Side-chain swaps in a nanobody designed against a HIT domain protein

The target was a HIT domain-containing protein from Candidatus Levybacteria, possibly one domain of a longer chain.

Target sequence: MRCDICLSNSGKKRISPGKQIYNGKFWLIEHAYPSKIKGWLVIVLKKHKNVLHDLTPEEFKELSMLQHKTSILLKNEFDCKKEYIACFSEKKHYQHIHFHIIPVAKNLSDNNLGPNLFFLGGKLLPQKEIINICSRLNKNIRT

The site combined a short helical stretch (P115, N116, F118, F119), the loop after it (L120 to L124), strand residues A86, H100 and I102, and further loops bearing P34, K36, W40, F88 and K91. It offered aromatic and aliphatic surface alongside several lysines. The binder was a 113-residue nanobody, numbered sequentially rather than by an antibody scheme.

Starting binder: QVQLVESGGGLVQPGRSLRLSCAASGYSLRYLVVAWYRQAPGKQRELVASIAFAGFTRYADSVKGRFTISRDNGKNTVYLQMNSLKPEDTAVYYCNVQDIDYWGQGTQVTVSS

Co-folded model of the target and the binder:
Amino acid sequence: MRCDICLSNSGKKRISPGKQIYNGKFWLIEHAYPSKIKGWLVIVLKKHKNVLHDLTPEEFKELSMLQHKTSILLKNEFDCKKEYIACFSEKKHYQHIHFHIIPVAKNLSDNNLGPNLFFLGGKLLPQKEIINICSRLNKNIRT
Amino acid sequence: QVQLVESGGGLVQPGRSLRLSCAASGYSLRYLVVAWYRQAPGKQRELVASIAFAGFTRYADSVKGRFTISRDNGKNTVYLQMNSLKPEDTAVYYCNVQDIDYWGQGTQVTVSS
Repeated sequence: MRCDICLSNSGKKRISPGKQIYNGKFWLIEHAYPSKIKGWLVIVLKKHKNVLHDLTPEEFKELSMLQHKTSILLKNEFDCKKEYIACFSEKKHYQHIHFHIIPVAKNLSDNNLGPNLFFLGGKLLPQKEIINICSRLNKNIRT
Repeated sequence: QVQLVESGGGLVQPGRSLRLSCAASGYSLRYLVVAWYRQAPGKQRELVASIAFAGFTRYADSVKGRFTISRDNGKNTVYLQMNSLKPEDTAVYYCNVQDIDYWGQGTQVTVSS
């Protein structure tokens, strides 16, 4: 069965137009593509696993550290008021475990909070902007 | 040139089902927020259902449990399955691509004895 996340992880067919933001022991960090939100990141498991209960404790330990690290990164880079974290791995060819972490803008109306964030209107970010964001975040994620 | 074509409307008795289709040409619906709206005569247009990039769906309270929105990216089409139809569901139903604010011409749904 084809896994588009595996193809992206290996570099054979990258999903993000920008460079990989972080390369950890068990997880990668990428910018989502396409995206309407600057700093919509995905924390992607390196190994092909489709369900959370198959993750090792060590994979979860690194995930927790990365979720904290990226929360701080997003606050510093985008001045967001909150960060939402979600894992929805149901789409055909994208069942490979990945966690979204999404900065919520200070000026976002109440109608777009919570699950409504996924229905945010507006235009997709240009590829050039995602490329620039990825380069900046790659530099700035280091402590 | 974007075109949205709604189909599947008609006249049905209460309790029956219809399936609406919104087929796009000239533009991919993949990754976009697509919604169904409806407007009855003399009333304001209202959101019925929408489907987002990540597969999240949203429904008006009046249709929850009866209507299901879905997407087939291979056919570049969004569907609205309407079950247990009521006379109150009578309206012109419009497909909208939120990201580009584009609307179809509409398809009539009439639920009557």

All structures and changes in binding described here were computed, not measured. Each variant was compared with the parent, meaning the best design up to that point.

In the starting model, binder V33, S50, A52, F56 and R58 gathered around target F119, and Q98 hydrogen-bonded to its backbone. Binder Y31 lay on target P34 and L32 on target L124, while D99 formed a salt bridge with target K36.

Following A52Y and F56K, both in CDR2, the complex was predicted to be less stable. Binder A52 had sat against target F118 and F119, and F56 against those rings and target F88. The variant could not be placed reliably. Tyrosine may have crowded a small space, or lysine may have been a poor substitute for a ring among rings, but the pair could not be separated. The parent was kept.

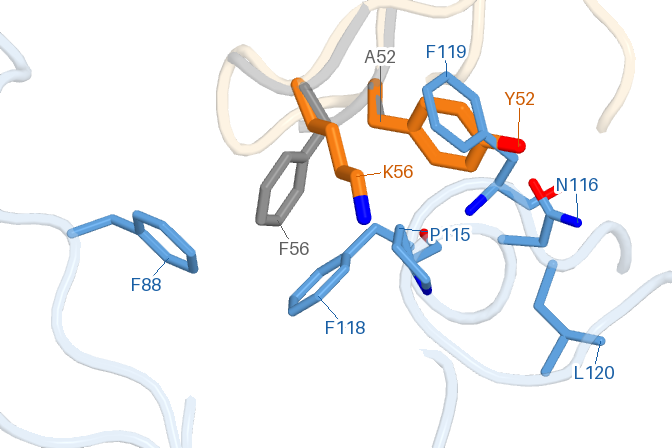
A52Y and F56K near target F88, F118 and F119, with old side chains in gray, new ones in orange and target residues in blue. Throughout, dashed lines are the polar contacts of just the one model drawn; the text counts only contacts that most of the models share.

Summary for R30E, in CDR1: a predicted improvement. The arginine had no consistent partner, whereas the glutamate rested against target K91. Reversing the charge beside a lysine plausibly helped, although no salt bridge appeared. Binder S28 gained a hydrogen bond to target K91, and Y31 now lay on target W40 and H100, while F56 lost target F88 and Q98 lost target G121. This variant became the parent.

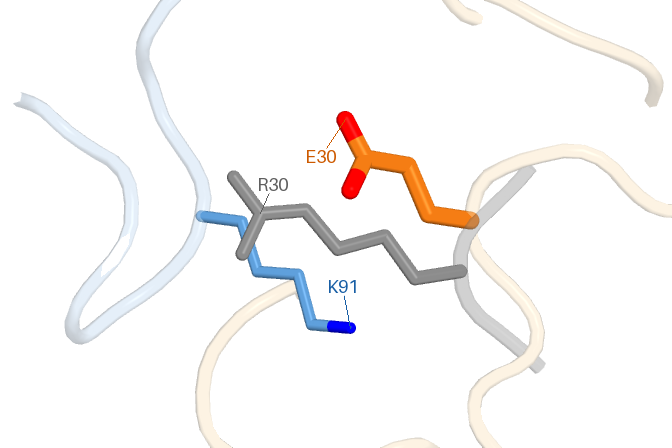
R30E beside target K91.

The interface after Y31S, in CDR1, was modelled as about as stable as before. Serine gave up the tyrosine's packing on target W40 and H100 but hydrogen-bonded to target K91. Binder S28 and N73 lost their contacts with that lysine, Y27 left target L124, and F56 regained target F88. Gains and losses apparently cancelled, and the swap was not kept.

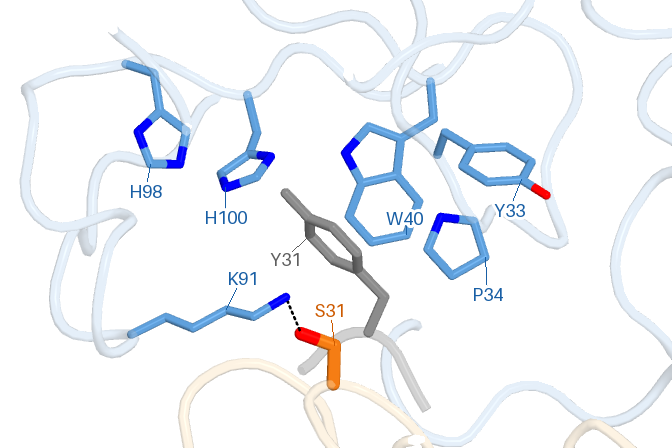
Y31S with target W40, K91 and H100.

Together, Y31R and F56W made the nanobody bind far worse in the prediction. Binder Y31 had covered target W40 and H100, and F56 target P115, F118 and F119; no trustworthy arrangement replaced these contacts. Arginine brought positive charge back near target K91, and tryptophan needed more room than phenylalanine. Either could have been responsible, and both were dropped.

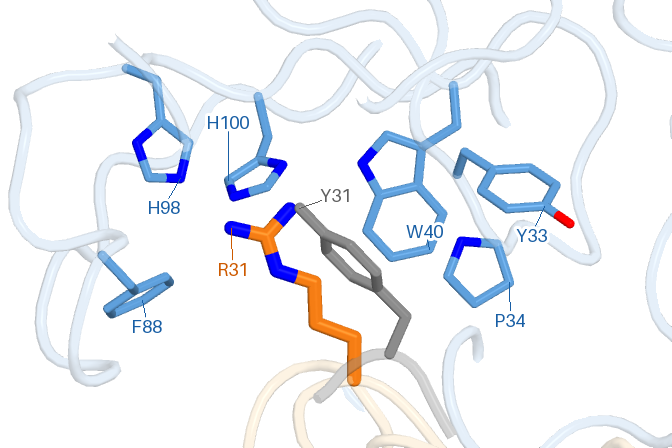
Y31R near target P34, W40 and H100.

With R58V in CDR2, binding was expected to be much poorer. The arginine had hydrogen-bonded to target N116 while lying against target F119, and the variant's position on the target was uncertain. Valine is short and has no side-chain hydrogen-bond donor, so it probably could not fill both roles. The parent stood.

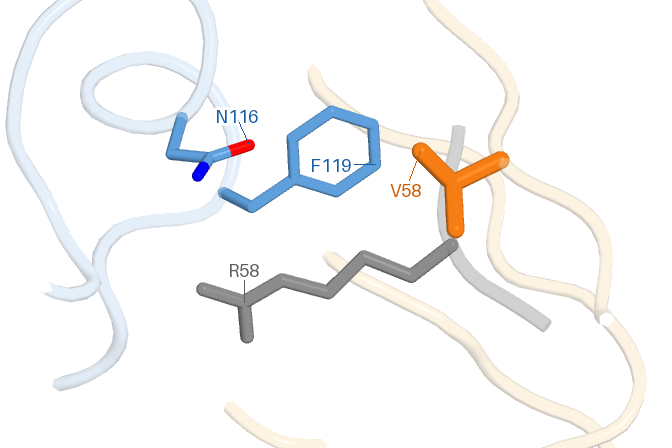
R58V with target N116 and F119.

In predicted binding, the F56L variant was impaired. It removed the binder ring that met target P115, F118 and F119, and no dependable pose emerged. Leucine remained hydrophobic, which suggested that the size or flat aromatic face of phenylalanine mattered here. F56 was retained.

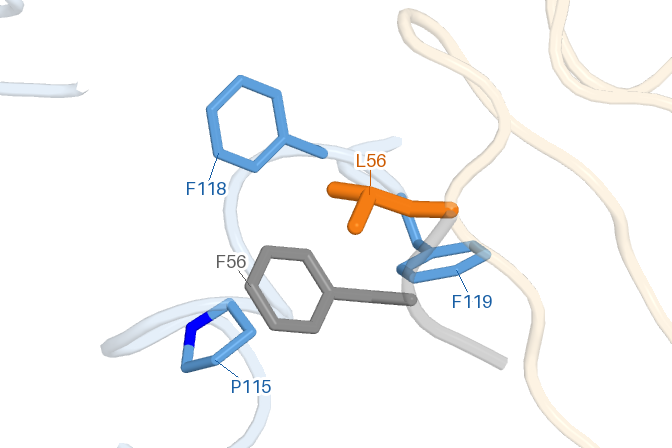
F56L with target P115, F118 and F119.

Following Y31L, the modelled complex was more stable. Leucine kept the contact with target W40 and let go of target H100. A compact aliphatic side chain may have fitted the tryptophan more comfortably than tyrosine did, though the contacts alone did not explain the gain. L31 was carried forward.

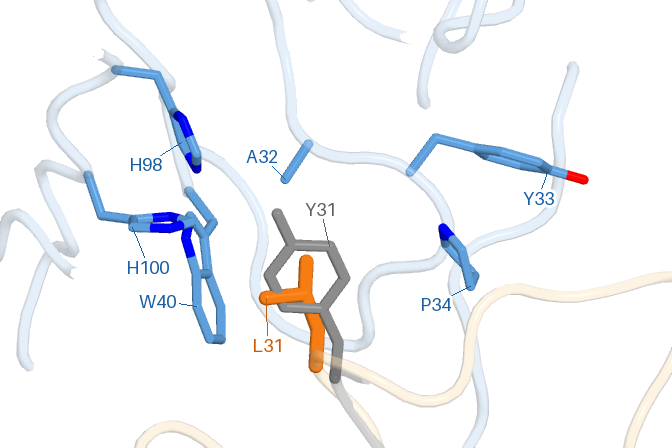
Y31L with target P34, W40 and H100.

Summary for A54G with R58K, both in CDR2: a computed improvement. Binder A54 had packed on target F88, which glycine only grazed. Lysine preserved both the hydrogen bond to target N116 and the packing on target F119, consistent with a need for a long donor side chain. Glycine might have eased the loop's turn, but neither swap could be credited alone. Both entered the parent.

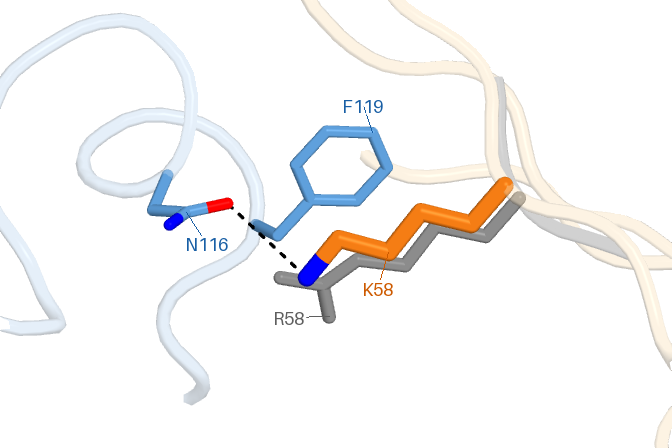
R58K with target N116 and F119.

The interface after D99Y, in CDR3, was predicted to be far less stable. The aspartate had touched target K36 and L124 and formed a salt bridge with K36. The variant had no credible pose, and losing that charge pair was a likely cause. D99 stayed.

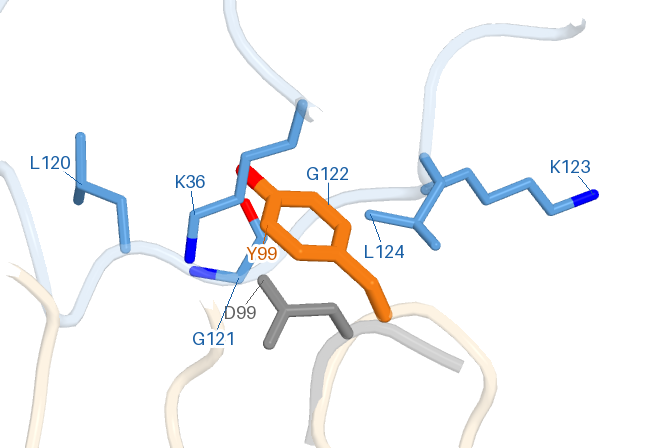
D99Y near target K36 and the loop from L120 to L124.

V33S, in CDR1, made the nanobody a much worse predicted binder. Valine had pressed against target F119, and with serine the model found no convincing way to dock. A small hydroxyl side chain presumably covered the phenyl ring poorly. The swap was discarded.

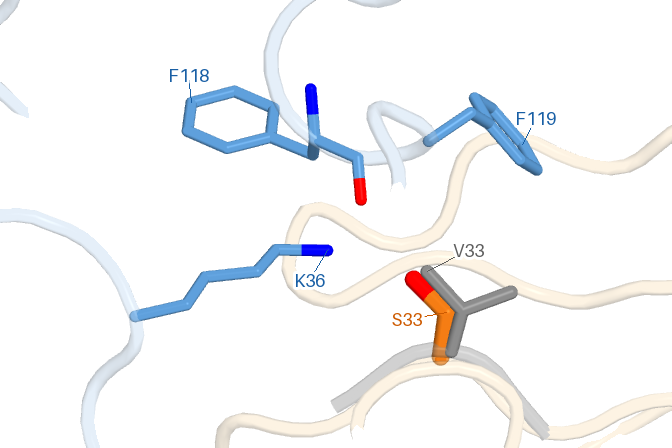
V33S near target F118 and F119.

With G54D and T57Y in CDR2, binding was expected to be far poorer. Binder G54 had only brushed target F88, and T57 target F119, yet the variant could not be positioned with confidence. Aspartate may have put charge against a nonpolar surface or strained the turn, and tyrosine added bulk. Their effects were not separable, and neither was kept.

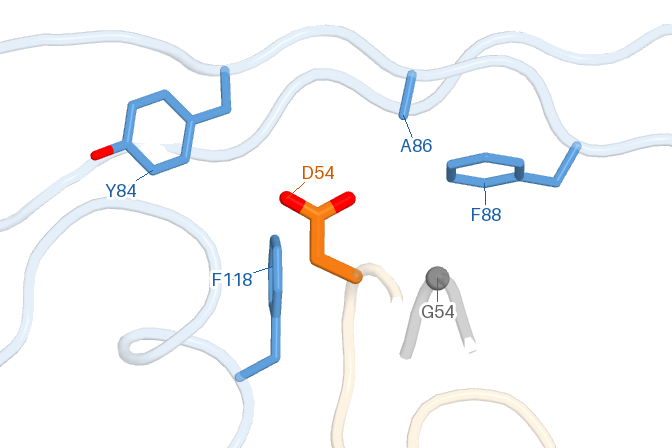
G54D near target A86, F88 and F118.

Binding-wise, the L31V variant was predicted to be impaired. The shorter side chain no longer reached target W40 and only skimmed target P34, while binder F53 lost target A86. Valine apparently offered neither leucine's reach nor the compensating hydrogen bond seen with serine. L31 remained.

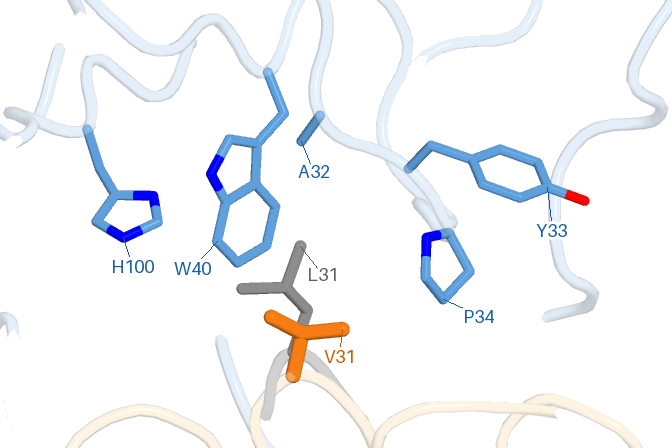
L31V with target P34 and W40.

Following L31V combined with T57R, the computed complex was less stable. Valine again left target W40 for a glancing contact with P34, and arginine, like threonine, hardly met target F119. Binder Y27 lost target P34, and F53 lost target A86 and I102. Since L31V alone had been a setback, the result said only that T57R did not rescue it. The parent was unchanged.

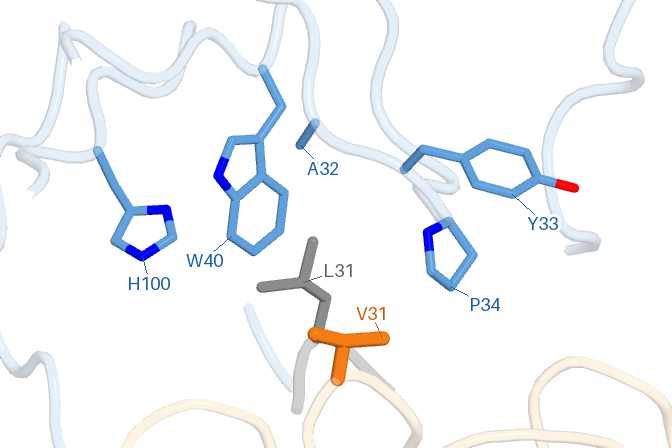
L31V among target P34, W40 and H100.

Summary for V34T, in CDR1: a predicted improvement. Neither residue made a lasting contact with the target, so the contacts gave no explanation. Threonine resembles valine in shape but adds a hydroxyl, and it may have acted within the binder, next to V33. The variant became the parent.

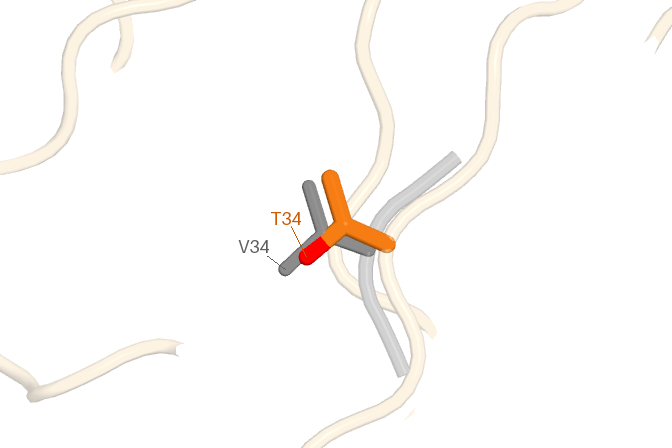
V34T, with no target residue close enough to be drawn.

The interface after D99Y, now on the T34 parent, was modelled as less stable. This time the tyrosine could be placed: it lay along target K36, G121, G122 and K123 and hydrogen-bonded to the backbone of target L120. However, the salt bridge was gone, as was the bond from binder Q98 to the target F119 backbone. The broader contact apparently did not repay those losses, and D99 was kept again.

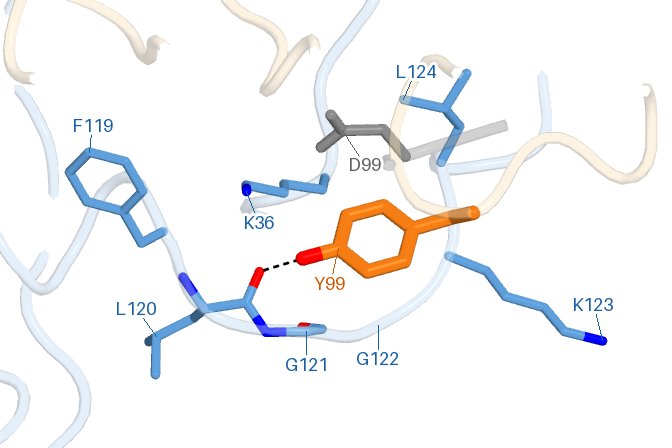
D99Y with target K36 and residues F119 to L124.

L32F, in CDR1, made the nanobody bind far worse in the model. Phenylalanine kept leucine's contact with target P34 and added target L124, but binder F53 lost target A86. The larger ring may have nudged the neighboring loops out of place, though these small changes did not account for so large a drop. L32 stayed.

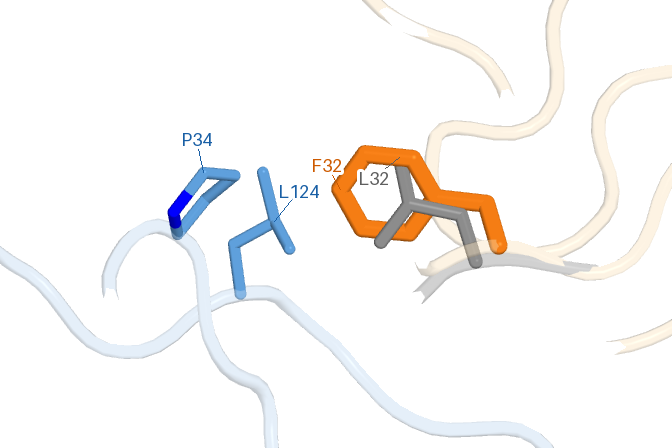
L32F with target P34 and L124.

With I51V in CDR2, binding was expected to be comparable. Both side chains made only marginal contact with target F119, so removing a single carbon probably mattered little. The swap was not adopted.

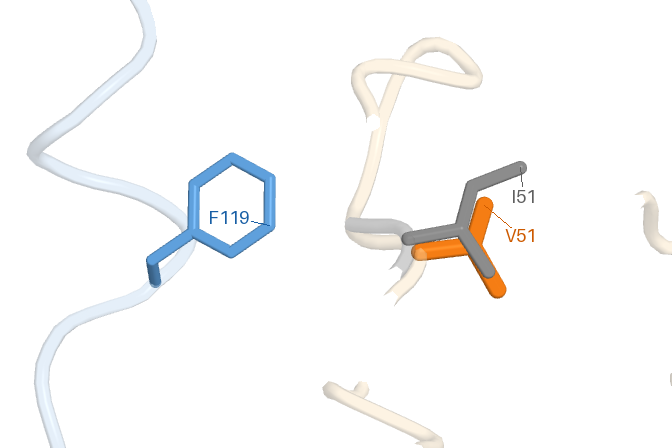
I51V near target F119.

The best design overall carried R30E, Y31L, V34T, A54G and R58K. Its predicted binding was far better than that of the start, with moderate confidence in the modelled interface.

Final binder: QVQLVESGGGLVQPGRSLRLSCAASGYSLELLVTAWYRQAPGKQRELVASIAFGGFTKYADSVKGRFTISRDNGKNTVYLQMNSLKPEDTAVYYCNVQDIDYWGQGTQVTVSS

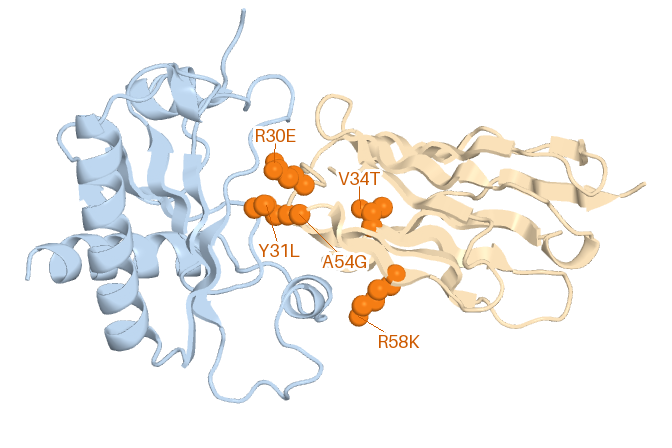
The whole final complex, with the target in pale blue, the binder in pale orange and side chains that differ from the start as orange spheres.

The predictions favored a binder that enclosed target F118 and F119, with valine at 33 against F119, phenylalanine at 56 against both rings, and a long hydrogen-bond donor at 58 reaching target N116. Small A52 also lay on both rings. Binder F53 spanned target W40, A86, F88, H100, I102 and F118, and Q98 bonded to the backbone of target F119 and L120, though neither position was varied. Leucine was preferred at 31, on target W40, and at 32, on target P34.

Around this core, the models favored acidic residues toward the target's lysines: aspartate at 99 for K36, and glutamate over arginine at 30 near K91, which binder S28 and N73 contacted in the final model. Threonine at 34 helped without touching the target. The predictions argued against shortening 58 to valine, making 33 polar, replacing the ring at 56 with leucine, using valine at 31 or phenylalanine at 32, and trading the salt bridge at 99 for a larger aromatic contact.